The target was a Bacillaceae protein containing the N-terminal domain of the replicative helicase inhibitor G39P.

Target sequence: MNKKEIYTLMVLIEAYYEKFQFDQYKLDSWHVVLRKYSFERAHENLLEFVAHSPNPPKISDLFNNSSGGRYIPRIYEIDMTAGED

Starting antibody Fv, numbered sequentially along each chain: VH: DVQLQESGPSLVKPSQTLSLTCSVTGDSITSGDWSWIRKFPGNRLEYMGYVTSDGDTYYNPSLKSRISITRDTSKNQYYLDLNSVTTEDTATYYCANANGAYWGQGTLVTVSA VL: DIVLTQSPATLSVTPGNSVSLSCRASQSIHLLLHWYQQKSHESPRLLIKAAKLRLSGIPSRFSGSGSGTDFTLSINSVETEDFGMYFCQQLGYTNDTFGGGTKLEIK

Computed backbone of the complex, before any changes:
């Protein structure tokens, strides 16, 4: 994900969770971790996550395969071809 | 408080490059994300793209072959270059921070022979 | 591209009355919609982010609602300072796009 995509994701989390807040430092920190992950996959994972959790997601919650329900035994190989973001 | 101001030519000829400068005061451009938006005659707005605090860029796909957003951190400025303009690029151009909280006053650019 | 259709194009209202402005997306955008106000000779002003989150300093008479494809900006008891253009913006799903705007004018 590029930083615009992470910003978009964080605004969406803020809309679902009143106690979630972010600044530029948090956005940059998430970018370091998520730069090679798909926005579409993280967005799908977020939408599934919000159905089952009263608390904001951690970064690791956005790695899960949305088709696997609440639990993914392992992270499948995620498309790493976006490494230049 | 953060302030943004657009500067550049008000008239550009077709096929030339439209070049605009945004001067930012009250914050470092390395601390935020900065965008360009334009408003056409008839009140249609278009998000053109942005540059991040790390210098990464995002461009509207409809403009991606013609647009470049760059910055000069020593001058605290960022720039819009739009290549191969036509009369359809006539608009008021705004710089803004990427979350939309701070906007410049806008500058009208007319593309005409 | 995601098309945002705003309606009505013009809305005439007497100050003190309440209004609702519509924004409809061509496909689901979940909550990823911003609302802007632009008064004559001014730059756009962000009112509502993510469909319902009112920004600090925005009067409580402004509220946003909706999700998916249908969104509403409500202004309870319109004041004379509220007249101008209102735009919706979808954020970050494919590429950012704006609606065509609604002009709010005095009746």
């Amino acid at each position: 994900m590029n930083k615009k995509e992470i910003y978009t994701l964080m605004v969406l989390i803020e809309a679902y969770y009143e106690k979630f807040q972010f600044d530029q430092y948090k956005l940059d920190s998430w970018h370091v971790v998520l730069r090679k992950y798909s926005f579409e996959r993280a967005h799908e994972n977020l939408l599934e996550f919000v159905a089952h959790s009263p608390n904001p997601p951690k970064i690791s919650d956005l790695f899960n395969n949305s088709s696997g329900g609440r639990y993914i035994p392992r992270i499948y190989e995620i498309d790493m071809t976006a490494g230049e973001d | 408080d953060v302030q943004l101001q657009e500067s550049g030519p008000s008239l550009v000829k077709p096929s030339q490059t439209l070049s605009l400068t945004c001067s930012v005061t009250g914050d470092s451009i390395t601390s935020g994300d900065w965008s360009w938006i334009r408003k056409f005659p008839g009140n249609r707005l278009e998000y053109m793209g942005y540059v991040t605090s790390d210098g990464d860029t995002y461009y509207n796909p409809s403009l991606k072959s013609r647009i470049s957003i760059t910055r000069d951190t020593s001058k605290n400025q960022y720039y819009l270059d739009l290549n191969s303009v036509t009369t359809e690029d006539t608009a008021t151009y705004y710089c803004a921070n990427a979350n939309g909280a701070y906007w410049g006053q806008g500058t009208l650019v007319t593309v005409s022979a | 591209d995601i098309v945002l259709t705003q309606s009505p194009a013009t809305l005439s209202v007497t100050p003190g009355n309440s209004v609702s402005l519509s924004c409809r997306a061509s496909q689901s955008i979940h909550l990823l919609l911003h609302w802007y106000q632009q008064k004559s000779h001014e730059s756009p002003r962000l009112l509502i982010k993510a469909a319902k989150l009112r920004l600090s300093g925005i009067p409580s008479r402004f509220s946003g609602s909706g999700s998916g494809t249908d969104f509403t900006l409500s202004i309870n008891s319109v004041e004379t300072e509220d007249f101008g253009m209102y735009f919706c913006q979808q954020l970050g799903y494919t590429n950012d796009t704006f609606g065509g705007g609604t002009k709010l004018e005095i009746k």

All structures and effects were computed rather than measured, and rest on a prediction model's assessment of the interface.

## Trial 1: H:G32D

With G32D in its heavy chain (H:), the binder was predicted to bind the target far more readily than the starting design. In CDR-H1, H:Gly32 had only grazed target Gln24, and the new aspartate only grazed target Lys3. The pose shifted, however, and other residues engaged. The backbone of H:Ser31 hydrogen-bonded to target Lys3, H:Asp33 hydrogen-bonded to the backbone of that lysine, and H:Tyr50 settled against target Asn2.

The added negative charge may have suited this lysine-bearing end of the target, or replacing a flexible glycine may have steadied the loop. The variant became the current lead.

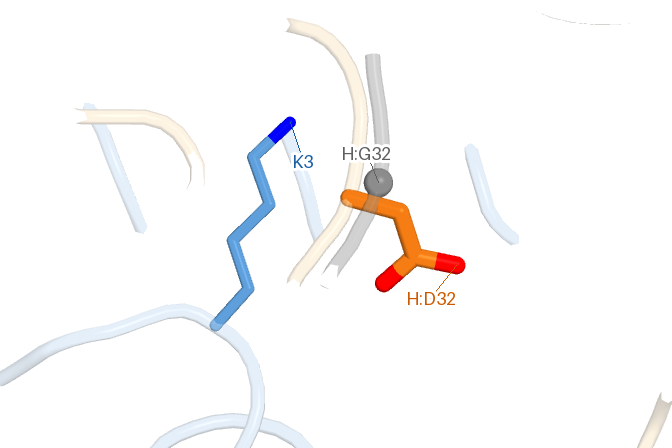
H:G32D near target Lys3, with the old binder laid onto the new pose, the old side chain in gray, the new one in orange and the target residue in blue. Dashes in these pictures mark polar contacts in a single prediction; the text counts only contacts that most of the models share.

## Trial 2: H:I29V

For the H:I29V variant, predicted affinity roughly matched that of the current lead. Neither isoleucine nor the smaller valine made a lasting target contact from this CDR-H1 position, and the two branched hydrophobic residues probably supported the loop equally well. H:Tyr47 gained a contact with target Lys4 without evident benefit. The mutation was not kept.

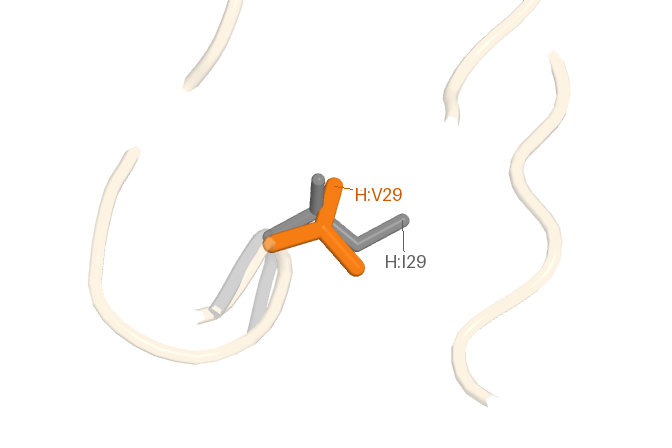
H:I29V, with no target residue close enough to be drawn.

## Trial 3: H:N99S

H:N99S was predicted to be neutral for binding relative to the current lead. Both asparagine and serine lay against target Tyr7 from CDR-H3, which suggested that this contact did not need the amide. In the light chain (L:), L:Leu91 picked up a contact with target Thr8. The current lead was unchanged.

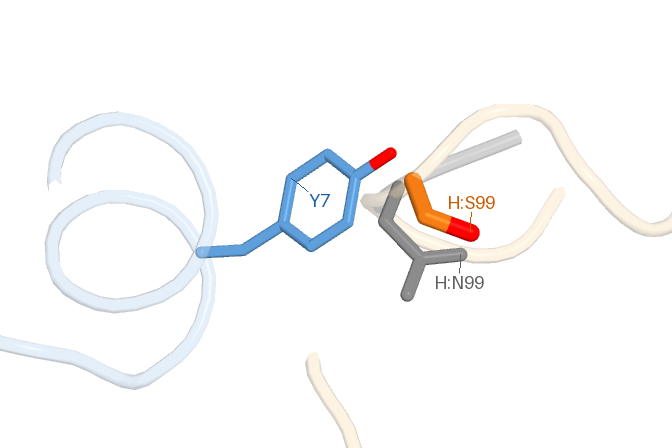
H:N99S beside target Tyr7.

## Trial 4: L:L32Y

The L:L32Y variant was assessed next, and its modelled binding was weaker than that of the current lead. In CDR-L1, L:Leu32 had rested on target Thr8 and Leu12. Tyrosine kept both contacts, reached target Phe39 and His43, and hydrogen-bonded to the histidine. These additions did not explain the decline, although the large ring may have crowded the target's helices or buried its hydroxyl at a cost. The mutation was discarded.

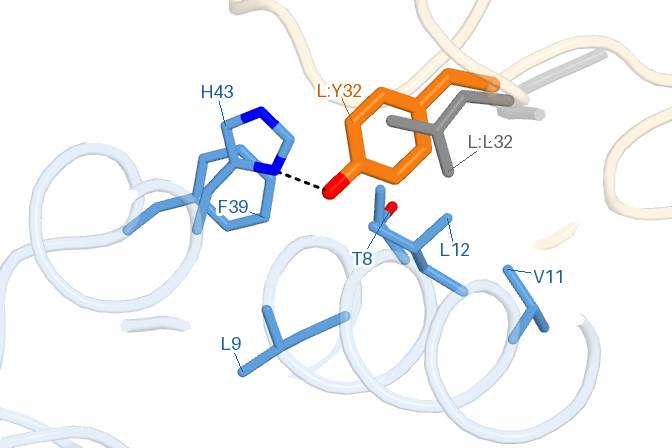
L:L32Y among target Thr8, Leu9, Val11, Leu12, Phe39 and His43.

## Trial 5: L:Y93Q

Carrying L:Y93Q, the binder formed a predicted interaction about as strong as that of the current lead. The CDR-L3 tyrosine had leaned on target His43, whereas glutamine leaned on target Phe39. Nearby, L:Leu91 met target Thr8, and the backbone of L:Gly92 gained a hydrogen bond to target Lys4. Gains and losses apparently balanced, and the current lead was retained.

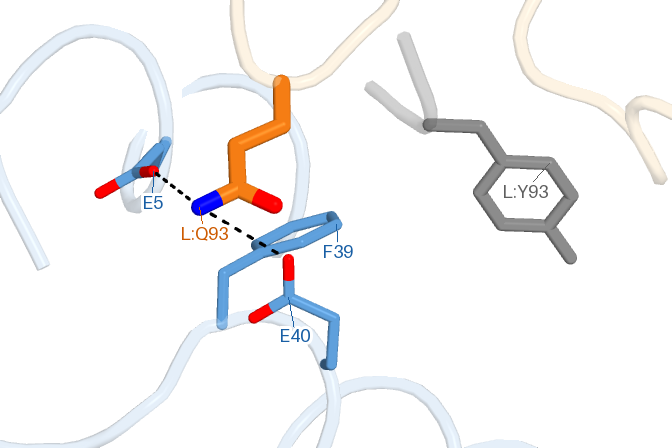
L:Y93Q with target Glu5, Phe39 and Glu40, the old binder laid onto the new pose.

## Trial 6: H:D33S, L:K49N, L:A50W, L:D96Q

According to the model, combining H:D33S, L:K49N, L:A50W and L:D96Q greatly diminished binding. The variant could not be placed reliably on the target, so only the former contacts were informative. H:Asp33 had hydrogen-bonded to the backbone of target Lys3 and Lys4, and L:Asp96 had formed a salt bridge with that same Lys4. L:Lys49 had paired with target Glu14 and, like L:Ala50, had touched target Val11.

Removing charged partners while forcing tryptophan into an alanine's place could have disrupted both patches, but no single mutation could be blamed. None was carried forward.

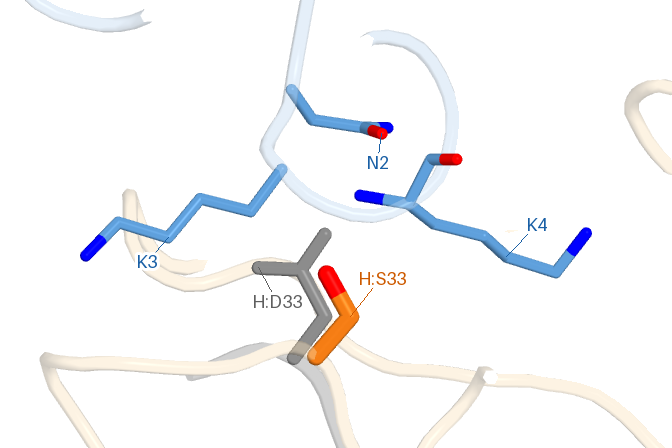
H:D33S with target Asn2, Lys3 and Lys4, the variant laid onto the earlier design's pose.

## Trial 7: H:D33W, H:Y50L, H:Y58D, L:Y93L

With H:D33W, H:Y50L, H:Y58D and L:Y93L, the binder was predicted to bind far less readily than the current lead. H:Trp33 spread across target Lys3, Lys4, Tyr7 and Leu27 but lacked the aspartate's hydrogen bonds to the target backbone. H:Leu50 gave up the tyrosine's hydrogen bond to target Asn2 and its packing against Asn2 and Lys4. H:Asp58 traded a marginal contact with target Asn2 for a salt bridge to Lys4, and L:Leu93 exchanged target His43 for Glu5, Thr8 and Phe39.

The pose shifted, bringing H:Ser53 from target Lys3 to Gln24 and pairing H:Asp54 with Lys3, while H:Ser31 and H:Thr52 lost their holds on target Lys3 and Asn2, respectively. The new contacts seemingly could not replace the hydrogen-bond network at the target's N-terminus. The set was rejected.

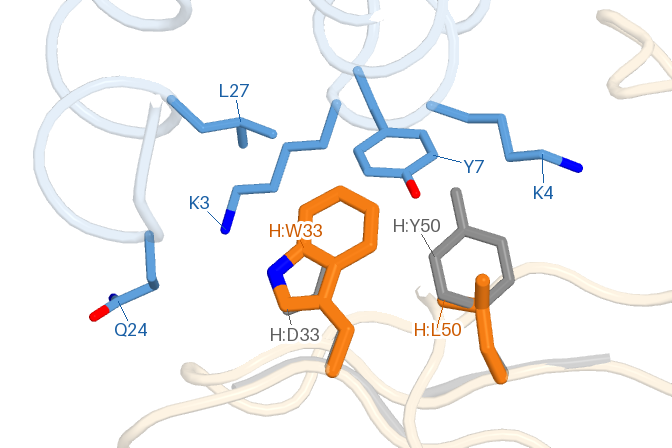
H:D33W and H:Y50L with target Lys3, Lys4, Tyr7, Gln24 and Leu27, the old binder laid onto the new pose.

## Trial 8: L:L32A, L:G92L

For the variant combining L:L32A and L:G92L, computed affinity increased relative to the current lead. L:Ala32 kept the contact with target Leu12 but no longer reached Thr8. L:Gly92 had scarcely met target Phe39, whereas leucine lay against both Phe39 and His43. Contacts from L:Leu31 to target Leu12 and from L:Tyr93 to target His43 disappeared.

Leucine offers a nonpolar surface suited to aromatic rings, and the smaller L:Ala32 may have made room for it, although neither mutation was tested alone. The double variant became the current lead.

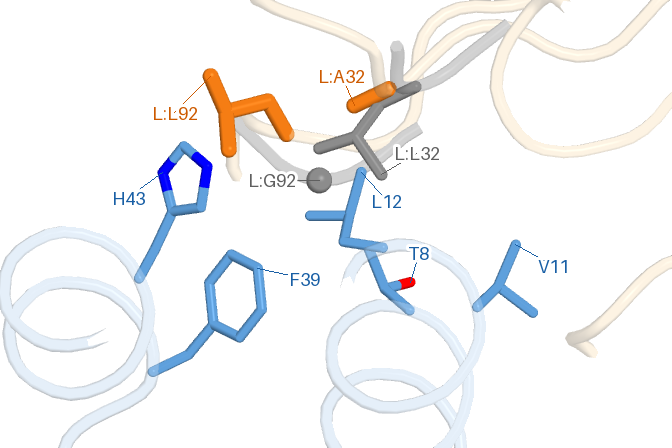
L:L32A and L:G92L with target Thr8, Val11, Leu12, Phe39 and His43.

## Trial 9: L:L91P

Relative to the current lead, L:L91P was expected to be neutral for binding. In that design L:Leu91 only brushed target Thr8, and proline made fuller contact with it. CDR-L3 appeared to tolerate the constrained backbone without profiting from it, and leucine was retained.

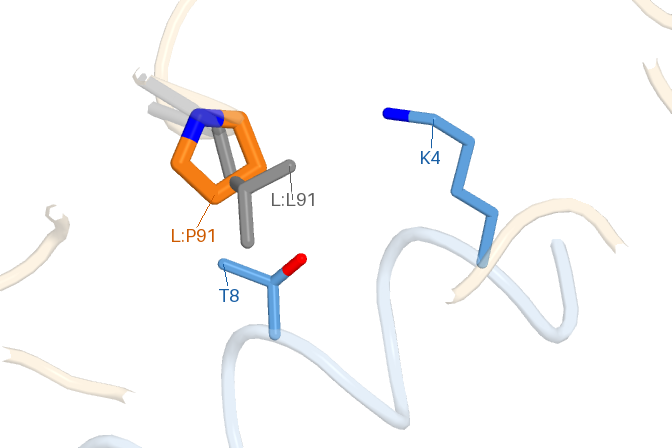
L:L91P near target Lys4 and Thr8.

## Trial 10: H:I29V, H:N99S, L:L55E, L:Y93Q

This trial assessed H:I29V, H:N99S, L:L55E and L:Y93Q together, and predicted binding was stronger than that of the current lead. H:Ser99 lay against target Tyr7 as the asparagine had, and the other mutated positions made no persistent target contact before or after. Elsewhere, L:Ala50 gained a contact with target Leu12, and L:Lys49 lost its salt bridge to target Glu14.

These contacts did not readily explain the gain. Only L:L55E, in CDR-L2, was new, but it was never isolated, and the other mutations had been neutral only singly and in an earlier background. All four were carried forward in the current lead.

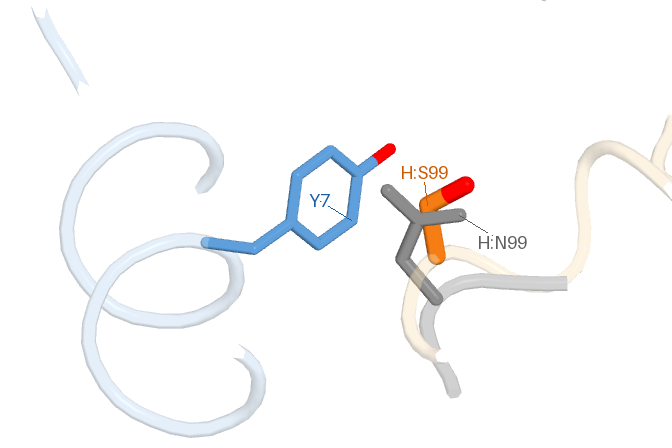
H:N99S next to target Tyr7.

## Trial 11: H:Y58R, L:L31R, L:L53V, L:L92I

Carrying H:Y58R, L:L31R, L:L53V and L:L92I, the binder formed a far weaker predicted interaction than the current lead, and its position on the target was uncertain. H:Tyr58 had been only marginally in touch with target Asn2, but each leucine had covered part of the target's helices: L:Leu31 at Ala15 and Tyr16, L:Leu53 at Glu14 and Ala15, and L:Leu92 at Phe39 and His43.

Arginine in a largely nonpolar patch, together with the altered shapes of valine and isoleucine, plausibly spoiled this fit. H:Arg58 may also have been repelled by the target's N-terminal lysines. The effects could not be separated, and the set was dropped.

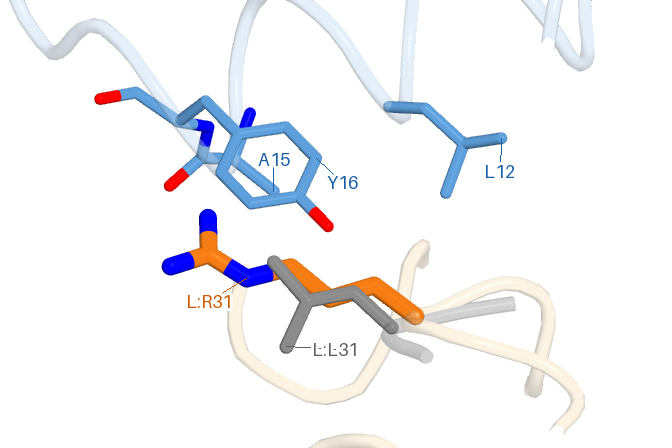
L:L31R with target Leu12, Ala15 and Tyr16, the variant laid onto the earlier design's pose.

## Trial 12: H:S99N

The model indicated that the reversion H:S99N had essentially no effect on binding. Asparagine preserved the contact with target Tyr7, while H:Tyr47 lost its contact with target Lys4. This agreed with trial 3 and suggested that serine was not needed for the gain in trial 10. The current lead kept H:Ser99.

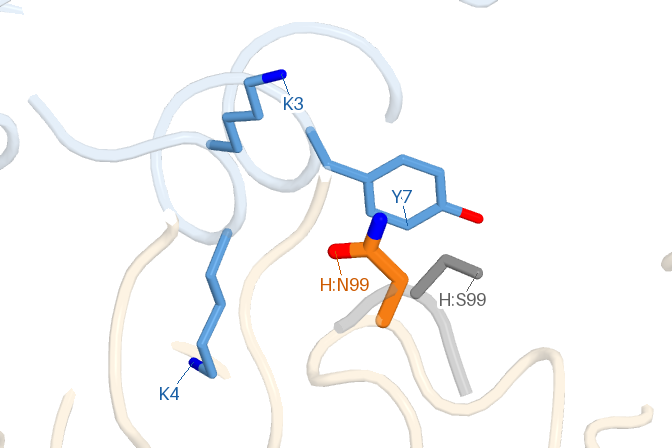
H:S99N with target Lys3, Lys4 and Tyr7.

## Trial 13: H:T52S, H:Y58I, H:S99P, L:L91F

With H:T52S, H:Y58I, H:S99P and L:L91F, the binder was predicted to bind less readily than the current lead. The heavy-chain positions kept their partners: H:Ser52 sat against target Asn2, H:Ile58 skimmed it, and H:Pro99 met target Tyr7. L:Phe91 retained the leucine's contact with target Thr8 and extended to Leu12, from which L:Ala32 and L:Ala50 both disengaged. H:Tyr47 also parted from target Lys4.

The phenyl ring may have displaced the alanines, or proline may have strained CDR-H3, but neither possibility was tested separately. The current lead stood.

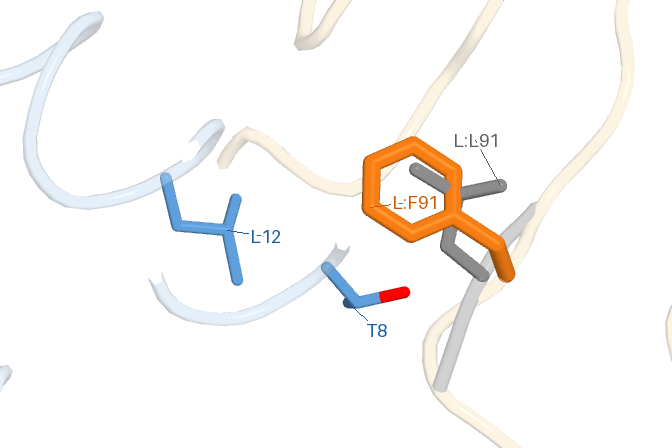
L:L91F beside target Thr8 and Leu12.

## Trial 14: L:L91I

For the L:L91I variant, modelled affinity was about level with that of the current lead. Isoleucine rested on target Thr8 just as leucine had. Together with the proline result, this suggested that the site accepted nonpolar residues of moderate size in several shapes. The mutation was not adopted.

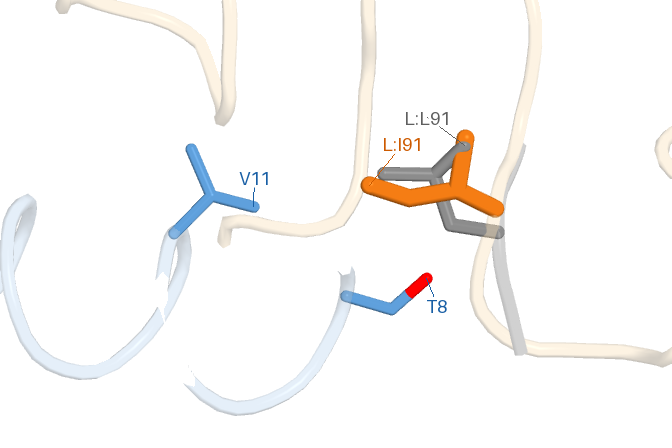
L:L91I beside target Thr8 and Val11.

## Trial 15: H:D54E

H:D54E was predicted to be neutral for binding relative to the current lead. Glutamate preserved the salt bridge from CDR-H2 to target Arg35, and its longer side chain also reached target His31. Either acid apparently served, and the added contact brought no clear advantage. H:Asp54 was retained.

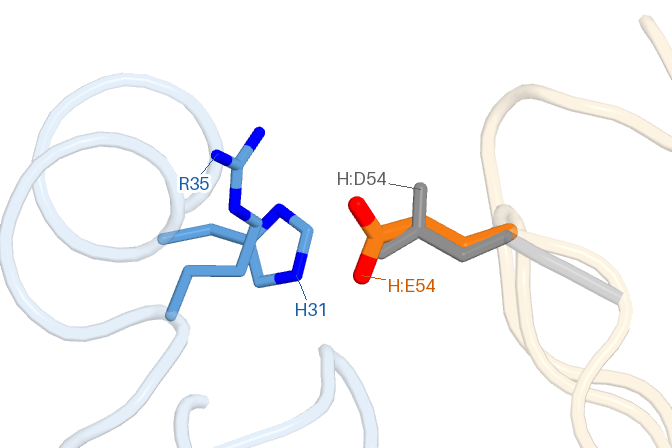
H:D54E with target His31 and Arg35.

## Final design and target preferences

The best design overall came from trial 10 and was predicted to bind far better than the start. It carried H:I29V, H:G32D, H:N99S, L:L32A, L:L55E, L:G92L and L:Y93Q.

Final sequence: VH: DVQLQESGPSLVKPSQTLSLTCSVTGDSVTSDDWSWIRKFPGNRLEYMGYVTSDGDTYYNPSLKSRISITRDTSKNQYYLDLNSVTTEDTATYYCANASGAYWGQGTLVTVSA VL: DIVLTQSPATLSVTPGNSVSLSCRASQSIHLALHWYQQKSHESPRLLIKAAKLRESGIPSRFSGSGSGTDFTLSINSVETEDFGMYFCQQLLQTNDTFGGGTKLEIK

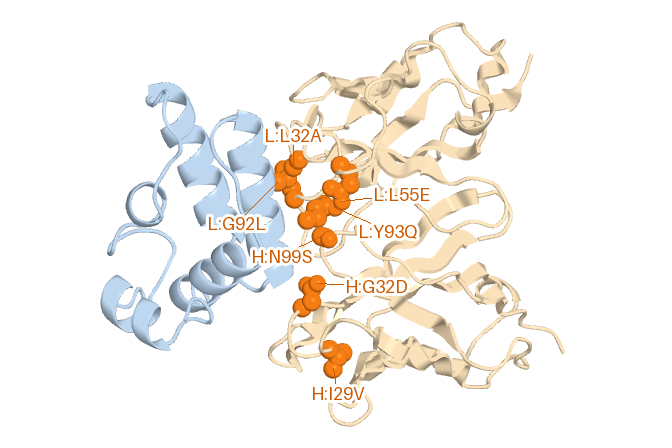
The whole final complex, with the target in pale blue, the binder in pale orange and the side chains that differ from the start as orange spheres.

The final interface was modelled with confidence. At the target's Asn2, Lys3 and Lys4, the predictions favored an acidic, hydrogen-bonding heavy-chain surface built on H:Asp33, H:Tyr50 and the backbone of H:Ser31, with packing from H:Tyr47, H:Thr52, H:Ser53 and H:Ala98. H:Asp32 was strongly preferred to glycine despite little direct contact. Either acid at H:54 suited target Arg35, and either serine or asparagine at H:99 suited target Tyr7.

Along the target's helices, the predictions favored mostly small and medium aliphatic light-chain residues: L:Leu31 and L:Leu53 around target Ala15, L:Ala32 and L:Ala50 at target Leu12, leucine or a similar residue at L:91 against target Thr8, and L:Leu92 on target Phe39 and His43. L:His30 also covered target His43 and Leu47, and L:Lys52 hydrogen-bonded to the backbone of target Ala15.

The predictions disfavored tyrosine at L:32. They also disfavored combinations that introduced large aromatics at H:33, L:50 or L:91, removed the partners of the target's N-terminal residues, or replaced several contacting leucines while adding arginines. Additional contacts alone were a poor guide to predicted binding.